Researcher: The target is the copper chaperone PCu(A)C from Simiduia: MILRSGLLLGLLWSSWLSAEMLVSDAWARESVPGTNTSALFATIENTERKATQLVAVVVDGVDKAELHAHNEEGGMMRMRRVTGVSVAGRSSVTLAPGGYHVMLFQLRQPLKAGTELPVEFKFSNGEKVKAVARVLSPADAMPHHNH

The starting design is a nanobody: QVQLQESGGGLVQAGGSLRLSCAASGNLNGLILMGWYRQAPGKERELVASIAFFGPTYYADSVKGRFTISRDNAKNTVYLQMNSLKPEDTAVYYCAAARARDDELDFPKASNYDYWGQGTQVTVSS

The two are predicted to dock like this:
């Protein structure tokens, strides 16, 4: 008599694929009329012990999104494209106007304040995190002034 | 093909105020930075203030606290509010604009600016 190999079902799991990169407080600047550029910001948290990099951002209606660094040093202000933004283990990085940020080029439609923008953040460990960025006016985006 | 048109220059007494405007027109795609430079007779052109379209502003030390740069989204216009003017602020003021680029963009470096206005004279009398 033939024996049966018990097919083990043990699968899984889908449980936590754990390595949790989290994105919060995503927002984009309202675009300037007649231009096709803007910027996107967010807070990125790495809940794992291993460092990981943000390596790409994909934004609906935007043909090119690039990671940039903005530095002030010795009275000089510089901006350059970077290939990744490192997020240390158990730590966070805030993408902000005066630091690391996402430049949005070739907007297919203007970004209007009060609208929402689907975004996907891609990490060097293969994780992808979806978020929704709110589009803010310049007045609403300035934390030192209550507008 | 970006055109920059300055306005608002003139003669003012020390301690007075002026507001410069720079209207941008043409193909504005890819612009990320606008600013004001000034050049006094016999001196090199120097950055006064700049504003990135993504938010950050820069000011030369000599104007901090007296000058404010701002941008009107609806008009594609950048303003320089100049308060507490001094005779040493006398210069031709130029608007400049820069596109995004693959290499480093150094805000104070004039060679990083792709487009320039014709300038507007500011004269501060004592």
């Amino acid at each position: 008599m033939i024996l049966r190999s018990g097919l083990l079902l043990g699968l899984l799991w889908s449980s936590w694929l754990s390595a949790e990169m989290l994105v919060s407080d995503a927002w984009a600047r309202e675009s300037v009329p007649g231009t096709n550029t803007s910027a996107l910001f967010a807070t990125i948290e790495n809940t794992e012990r291993k460092a990981t990099q943000l390596v790409a951002v994909v934004v609906d209606g935007v043909d090119k999104a690039e990671l940039h660094a903005h530095n002030e040093e010795g009275g000089m202000m510089r901006m350059r494209r970077v290939t990744g933004v490192s997020v240390a283990g158990r730590s966070s990085v805030t993408l902000a106007p005066g630091g690391y940020h996402v430049m949005l080029f070739q907007l297919r439609q203007p970004l209007k304040a009060g609208t929402e923008l689907p975004v996907e953040f891609k990490f060097s460990n293969g994780e992808k995190v979806k978020a929704v960025a709110r589009v803010l006016s310049p007045a609403d985006a300035m934390p030192h002034h209550n507008h | 093909q970006v055109q920059l048109q300055e306005s608002g220059g003139g003669l003012v007494q020390a301690g007075g105020s002026l507001r410069l405007s720079c209207a941008a027109s043409g193909n504005l795609n890819g612009l990320i930075l606008m600013g004001w430079y000034r050049q006094a007779p016999g001196k090199e052109r120097e950055l006064v203030a700049s504003i990135a379209f993504f938010g950050p502003t820069y000011y030369a030390d000599s104007v901090k606290g007296r000058f404010t740069i701002s941008r009107d989204n609806a008009k594609n216009t950048v303003y320089l509010q100049m308060n507490s003017l001094k005779p040493e602020d006398t210069a031709v003021y130029y608007c400049a604009a820069a596109r995004a680029r693959d290499d480093e963009l150094d805000f104070p470096k004039a060679s990083n600016y792709d487009y320039w206005g014709q300038g507007t004279q500011v004269t501060v009398s004592s």

How does it sit?

Modeller: All structures and binding effects here are computed, not measured. Numbering is sequential along each chain, with no antibody scheme. In CDR3, binder L105 and F107 pair backbone to backbone with target strand residues M79 and M77. CDR2 rests against target H70, M77, M79 and P97, while CDR1 meets the target loop at T35 and N36.

Researcher: How does binding shift, if at all, with I32V+D106G?

Modeller: It is predicted to shift downward. The shorter V32 in CDR1 loses isoleucine's packing on target M79, and G106 in CDR3 gives up both packing and a salt bridge with target R78. Either loss could be responsible.

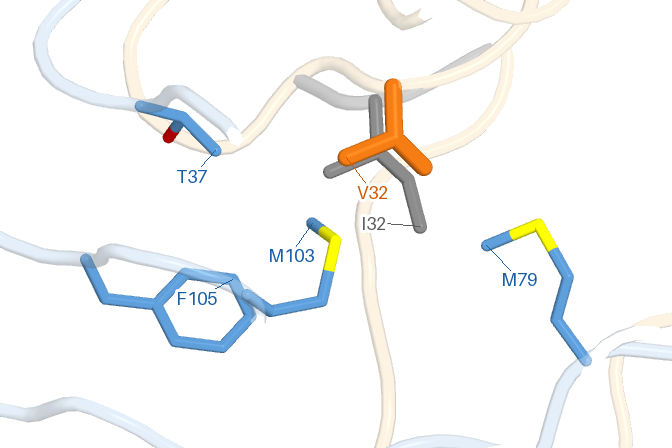
I32V near target T37, M79 and M103, with the old side chain gray, the new one orange and target residues blue. Here and below, any dashes link polar atoms that lie close in one sampled model; the text follows the consensus of the predictions, so the two can differ.

Researcher: Can I order P108N without worrying about losing binding?

Modeller: Yes, binding is expected to improve. The CDR3 proline only grazes target G75 and M77, whereas asparagine lies against target M76 and hydrogen-bonds to the M77 backbone. Its amide probably suits the exposed strand edge. This becomes the best design so far.

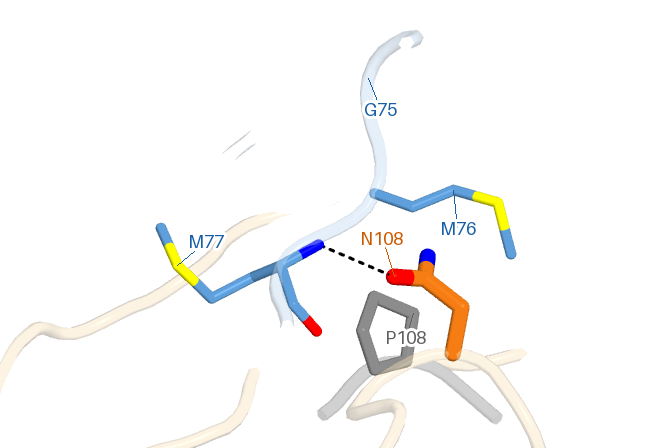
P108N beside target G75, M76 and M77.

Researcher: Would adding L28I+Y58W+R101I give me a better binder?

Modeller: No, a worse one is predicted. In CDR2, W58 still rests on target M77 but, lacking tyrosine's hydroxyl, loses the hydrogen bond to the target G75 backbone. That may outweigh binder I28's closer fit against target G34 and T35. Binder position 101 makes no lasting contact either way.

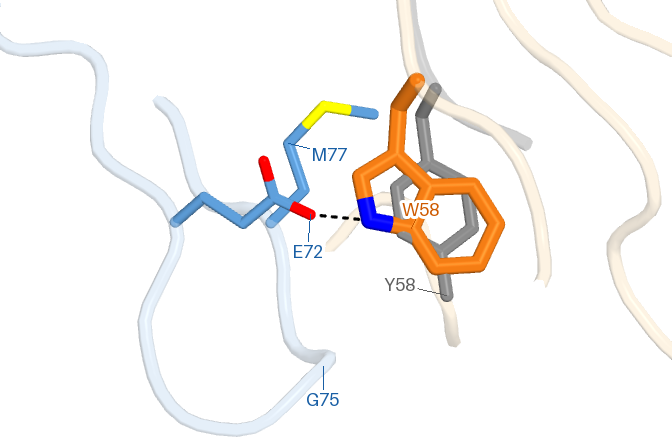
Y58W with target E72, G75 and M77.

Researcher: Is G30S+P56H+N108F an upgrade over the best design so far?

Modeller: No, it's a predicted downgrade. Binder F108 touches target M77 but cannot replace asparagine's hydrogen bond, and H56 in CDR2 loses proline's contact with target H70. Binder S30, like glycine, only skims target N36 and T37. The blame can't be apportioned.

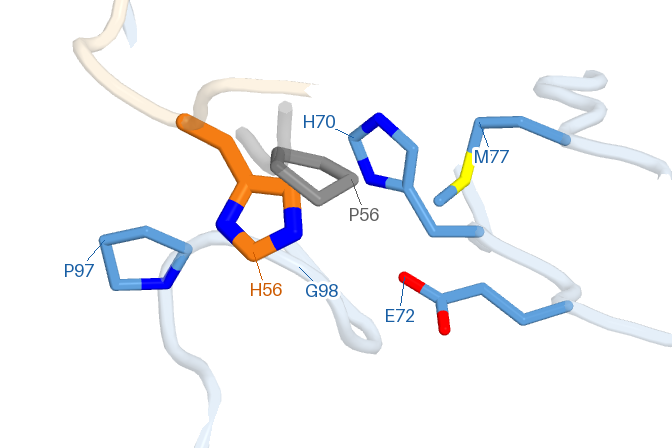
P56H near target H70, P97 and G98.

Researcher: Does E104G favour binding or disfavour it?

Modeller: Neither, the prediction suggests. This CDR3 residue loses its salt bridge to target R78 and its packing on R78 and R80, so those contacts appear dispensable here. The best design so far keeps E104.

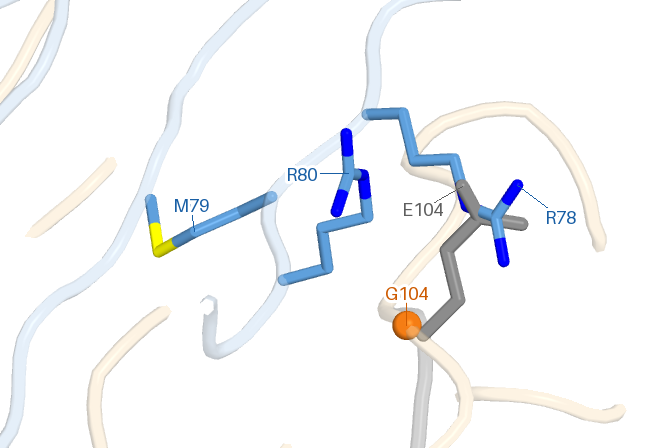
E104G alongside target R78, M79 and R80.

Researcher: Which way, if any, does binding shift with F107Y+N108G?

Modeller: Upward, as modelled, and both mutations carry forward. Binder Y107 keeps the backbone pairing with target M77 and adds packing and a hydrogen bond with target H70. Binder G108 gives up asparagine's bond, so the tyrosine plausibly more than compensates, though its effect isn't isolated.

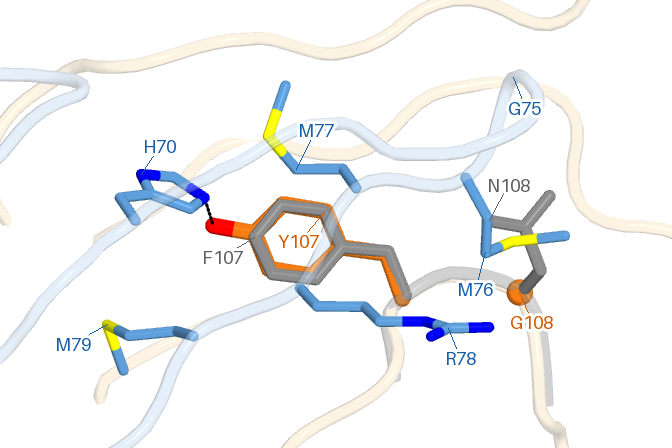
F107Y+N108G with target H70 and G75 through M79.

Researcher: Can I order L31Q+A100Y+D106Y without risking binding?

Modeller: Yes, predicted binding improves, and all three stay. In CDR3, Y100 keeps alanine's contact with target F105 while reaching target H68 and hydrogen-bonding to E66. Binder Y106 trades the salt bridge with target R78 for packing across M76 and R78. Both rings may cover surface that small side chains leave open. Q31 in CDR1 has no stable contact.

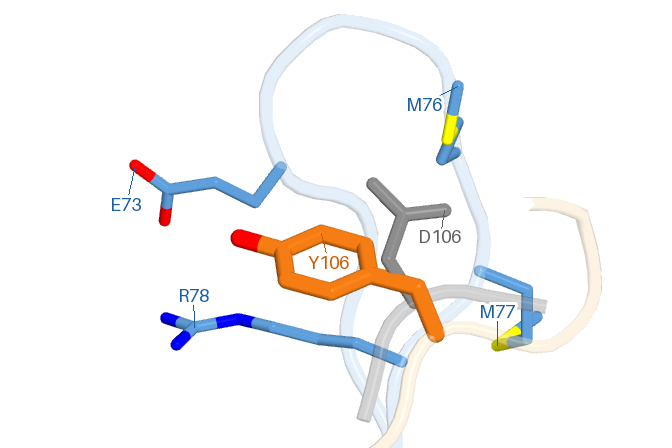
D106Y near target M76, M77 and R78.

Researcher: Would R101K+G108N+N112S give me a better binder than I have now?

Modeller: Yes, a better binder is predicted, making this the best design so far. Binder N108 again lies against target M76, and now hydrogen-bonds to the backbone at both G75 and M77. Binder positions 101 and 112 have no persistent contact before or after, so asparagine is the likeliest contributor. Binder Y100 also gains a hydrogen bond to target H68.

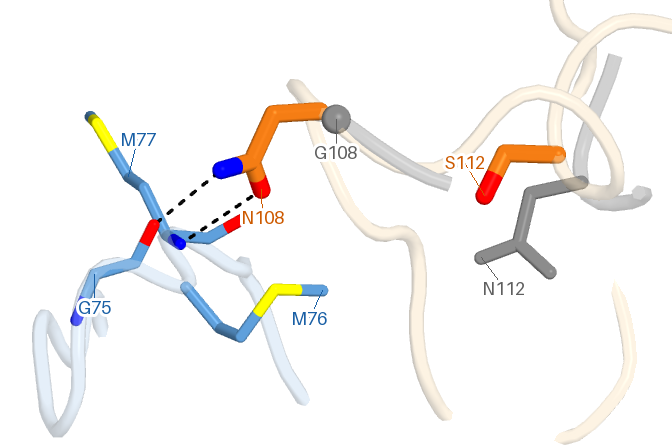
G108N+N112S, shown with target G75, M76 and M77.

Researcher: Is L33E+L105F+N108Y an upgrade?

Modeller: No, it's a large predicted downgrade. Binder Y108 leans on target M76 and M77 without asparagine's hydrogen bonds. Binder F105 preserves the backbone pairing with target M79, while E33 in CDR1 hardly touches that methionine, much like leucine. The lost bonds may matter, as might a charge near a nonpolar side chain.

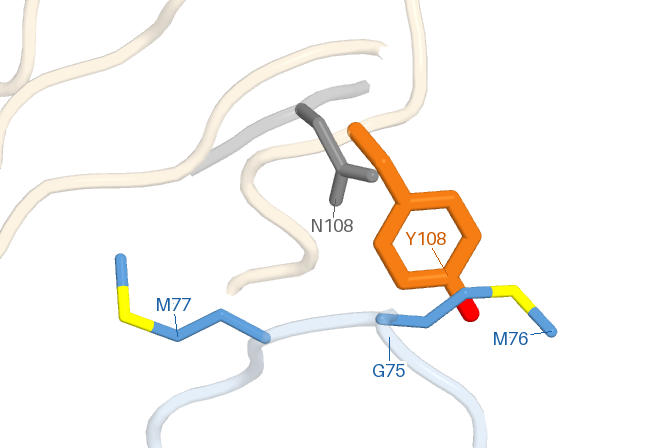
N108Y beside target G75, M76 and M77.

Researcher: Does L105I+Y106D favour binding or disfavour it?

Modeller: It strongly disfavours it in the prediction. Binder D106 regains the salt bridge with target R78 but loses contact with M76, suggesting that the ring's coverage is worth more than the charge. Binder I105 still pairs with target M79, although its branching near the backbone could also cost something.

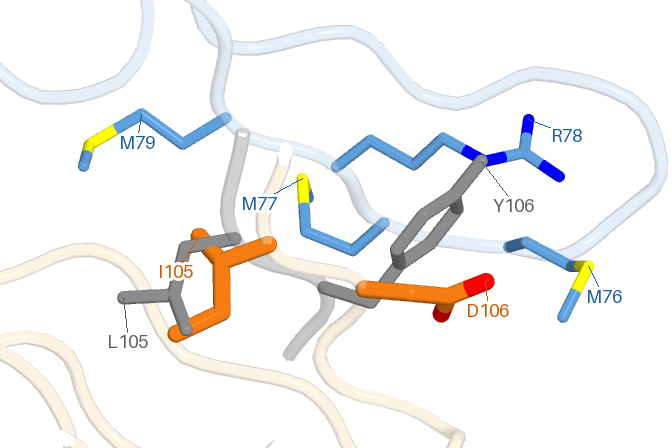
L105I+Y106D along target M76 through M79.

Researcher: How does binding respond to N29S+D103Q+Y107G?

Modeller: Computed binding shifts sharply downward. Binder G107 loses the hydrogen bond to target H70, the backbone pairing with M77 and the ring's broad packing, which is probably the main damage. Binder S29 still hydrogen-bonds to target N36, and binder Q103 keeps a bond to target R81 but no longer packs there.

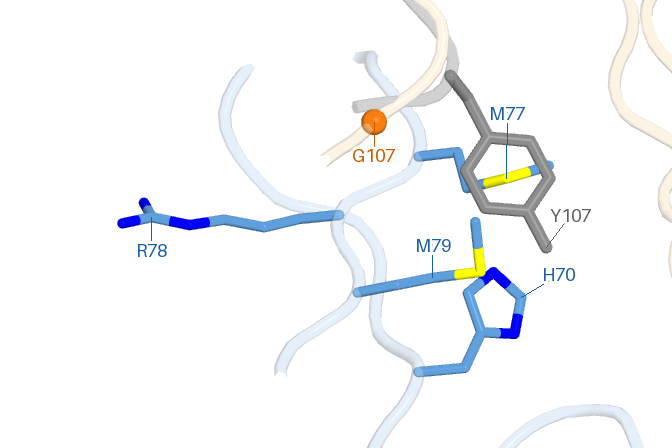
Y107G with target H70, M77, R78 and M79.

Researcher: Can I order D103T+L105I and expect to keep binding?

Modeller: No, predicted binding drops steeply. In CDR3, T103 loses the backbone pairing and packing with target R81. Binder I105 stays paired with target M79, but binder N108 loses its bond to target M77. Both new residues branch at the beta carbon, which might disturb how the loop lies.

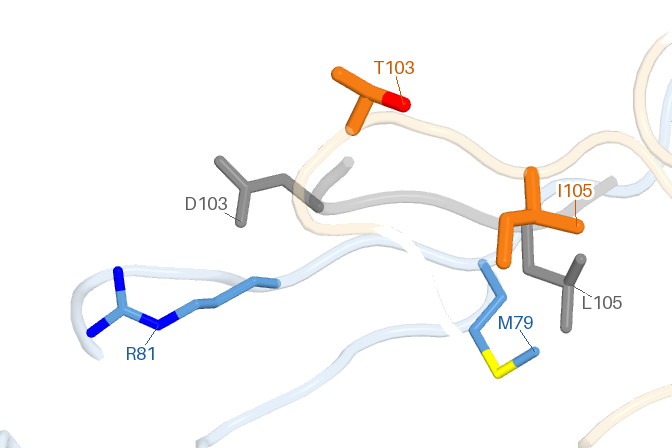
D103T+L105I near target M79 and R81.

Researcher: Would ordering Y100Q+N108F+K109S get me a better binder?

Modeller: No, a far worse one is predicted. The model cannot place this variant reliably, so there are no new contacts to explain the result. The replaced CDR3 residues otherwise supply Y100's bonds to target E66 and H68, N108's bonds to the target backbone, and K109's packing on target M76.

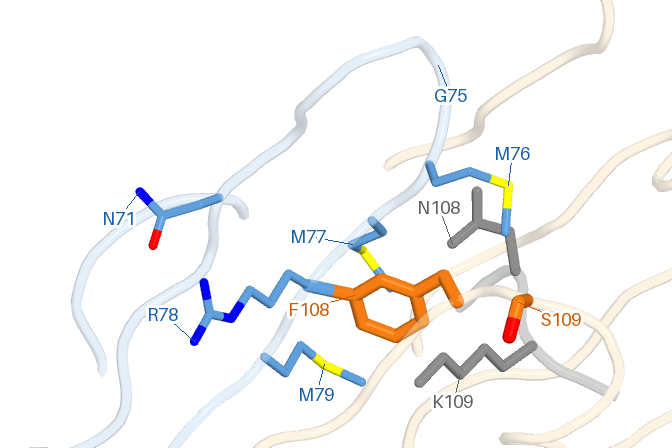
N108F+K109S, shown with target G75 through M79.

Researcher: Is L28H+I32L+L105D an upgrade over the best design so far?

Modeller: No, it's a major downgrade as modelled. Binder D105 forms a salt bridge with target R78 but loses its backbone pairing with target M79, which binder Y106 takes over. That suggests CDR3 slips along the strand. In CDR1, L32 loses isoleucine's snug contact with target M79, and position 28 remains peripheral.

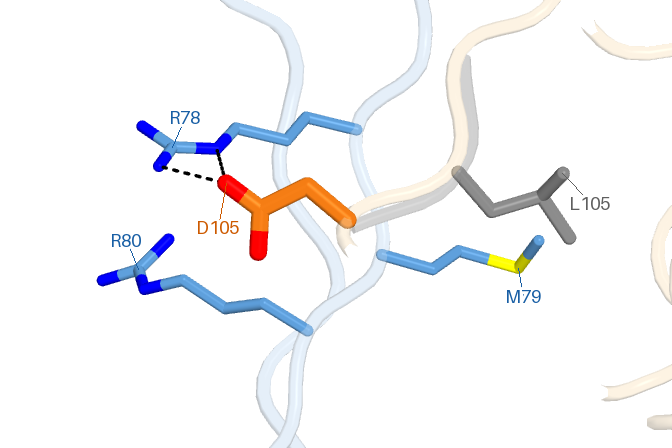
L105D near target R78, M79 and R80, with the old binder laid onto the new pose.

Researcher: Does F53L+G55E+Y100W favour binding or disfavour it?

Modeller: It disfavours predicted binding. In CDR2, the smaller L53 keeps target V32 and T37 but loses S38, A39 and M103, while binder E55 makes only glancing contact. Binder W100 packs more widely and still bonds to target E66, but loses the bond to H68. Its extra bulk apparently doesn't offset these losses.

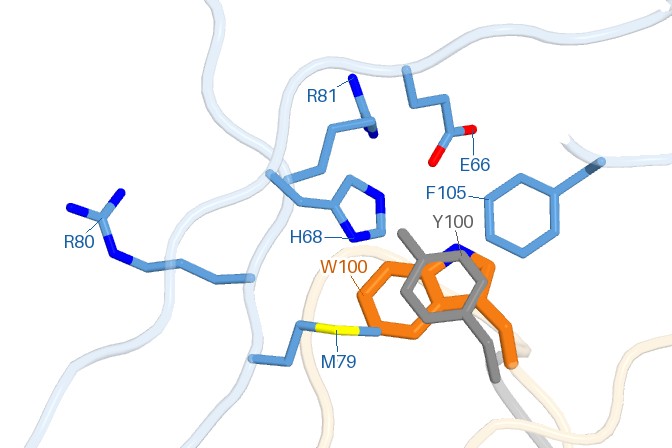
Y100W among target E66, H68, M79, R80 and F105.

Researcher: Which design comes out best overall?

Modeller: The one carrying L31Q+A100Y+R101K+D106Y+F107Y+P108N+N112S. It is predicted to bind far better than the start, with a confidently modelled interface.

Its sequence is: QVQLQESGGGLVQAGGSLRLSCAASGNLNGQILMGWYRQAPGKERELVASIAFFGPTYYADSVKGRFTISRDNAKNTVYLQMNSLKPEDTAVYYCAAARYKDDELYYNKASSYDYWGQGTQVTVSS

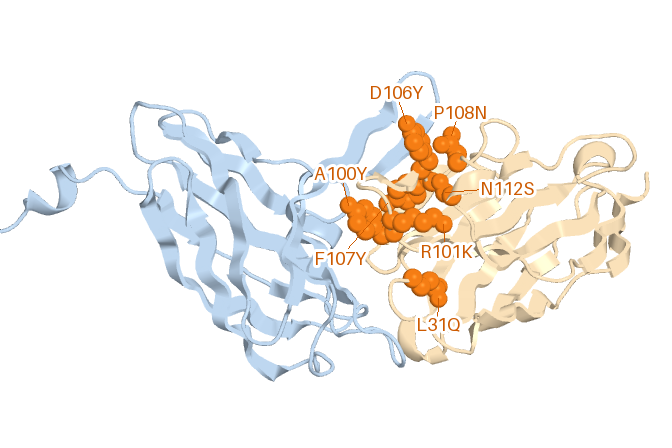
The final complex, with the target pale blue, the binder pale orange and side chains that differ from the start as orange spheres.

Researcher: What does this target want from a binder?

Modeller: The predictions favour a CDR3 lying along the target strand, with binder D103, L105 and Y107 paired to the backbone of target R81, M79 and M77. Asparagine at binder 108 extends that hydrogen bonding and is the only gain shown by a single mutation.

The other preferences are inferred from combined mutations. Tyrosines suit binder positions 100 and 107, where they both pack and hydrogen-bond at the target's histidines, and 106, where the ring spans target M76 and R78. Binder I32, F53 and F54 provide nonpolar cover around target M79 and M103, while binder Y58 bonds to the target G75 backbone.

The predictions argue against shrinking binder residues 32, 53 or 107, putting aromatics at 108, or replacing L105. Salt bridges to target R78 look like a poor aim: the one from binder E104 appears expendable, and variants that gain one at the expense of packing or backbone pairing fare much worse.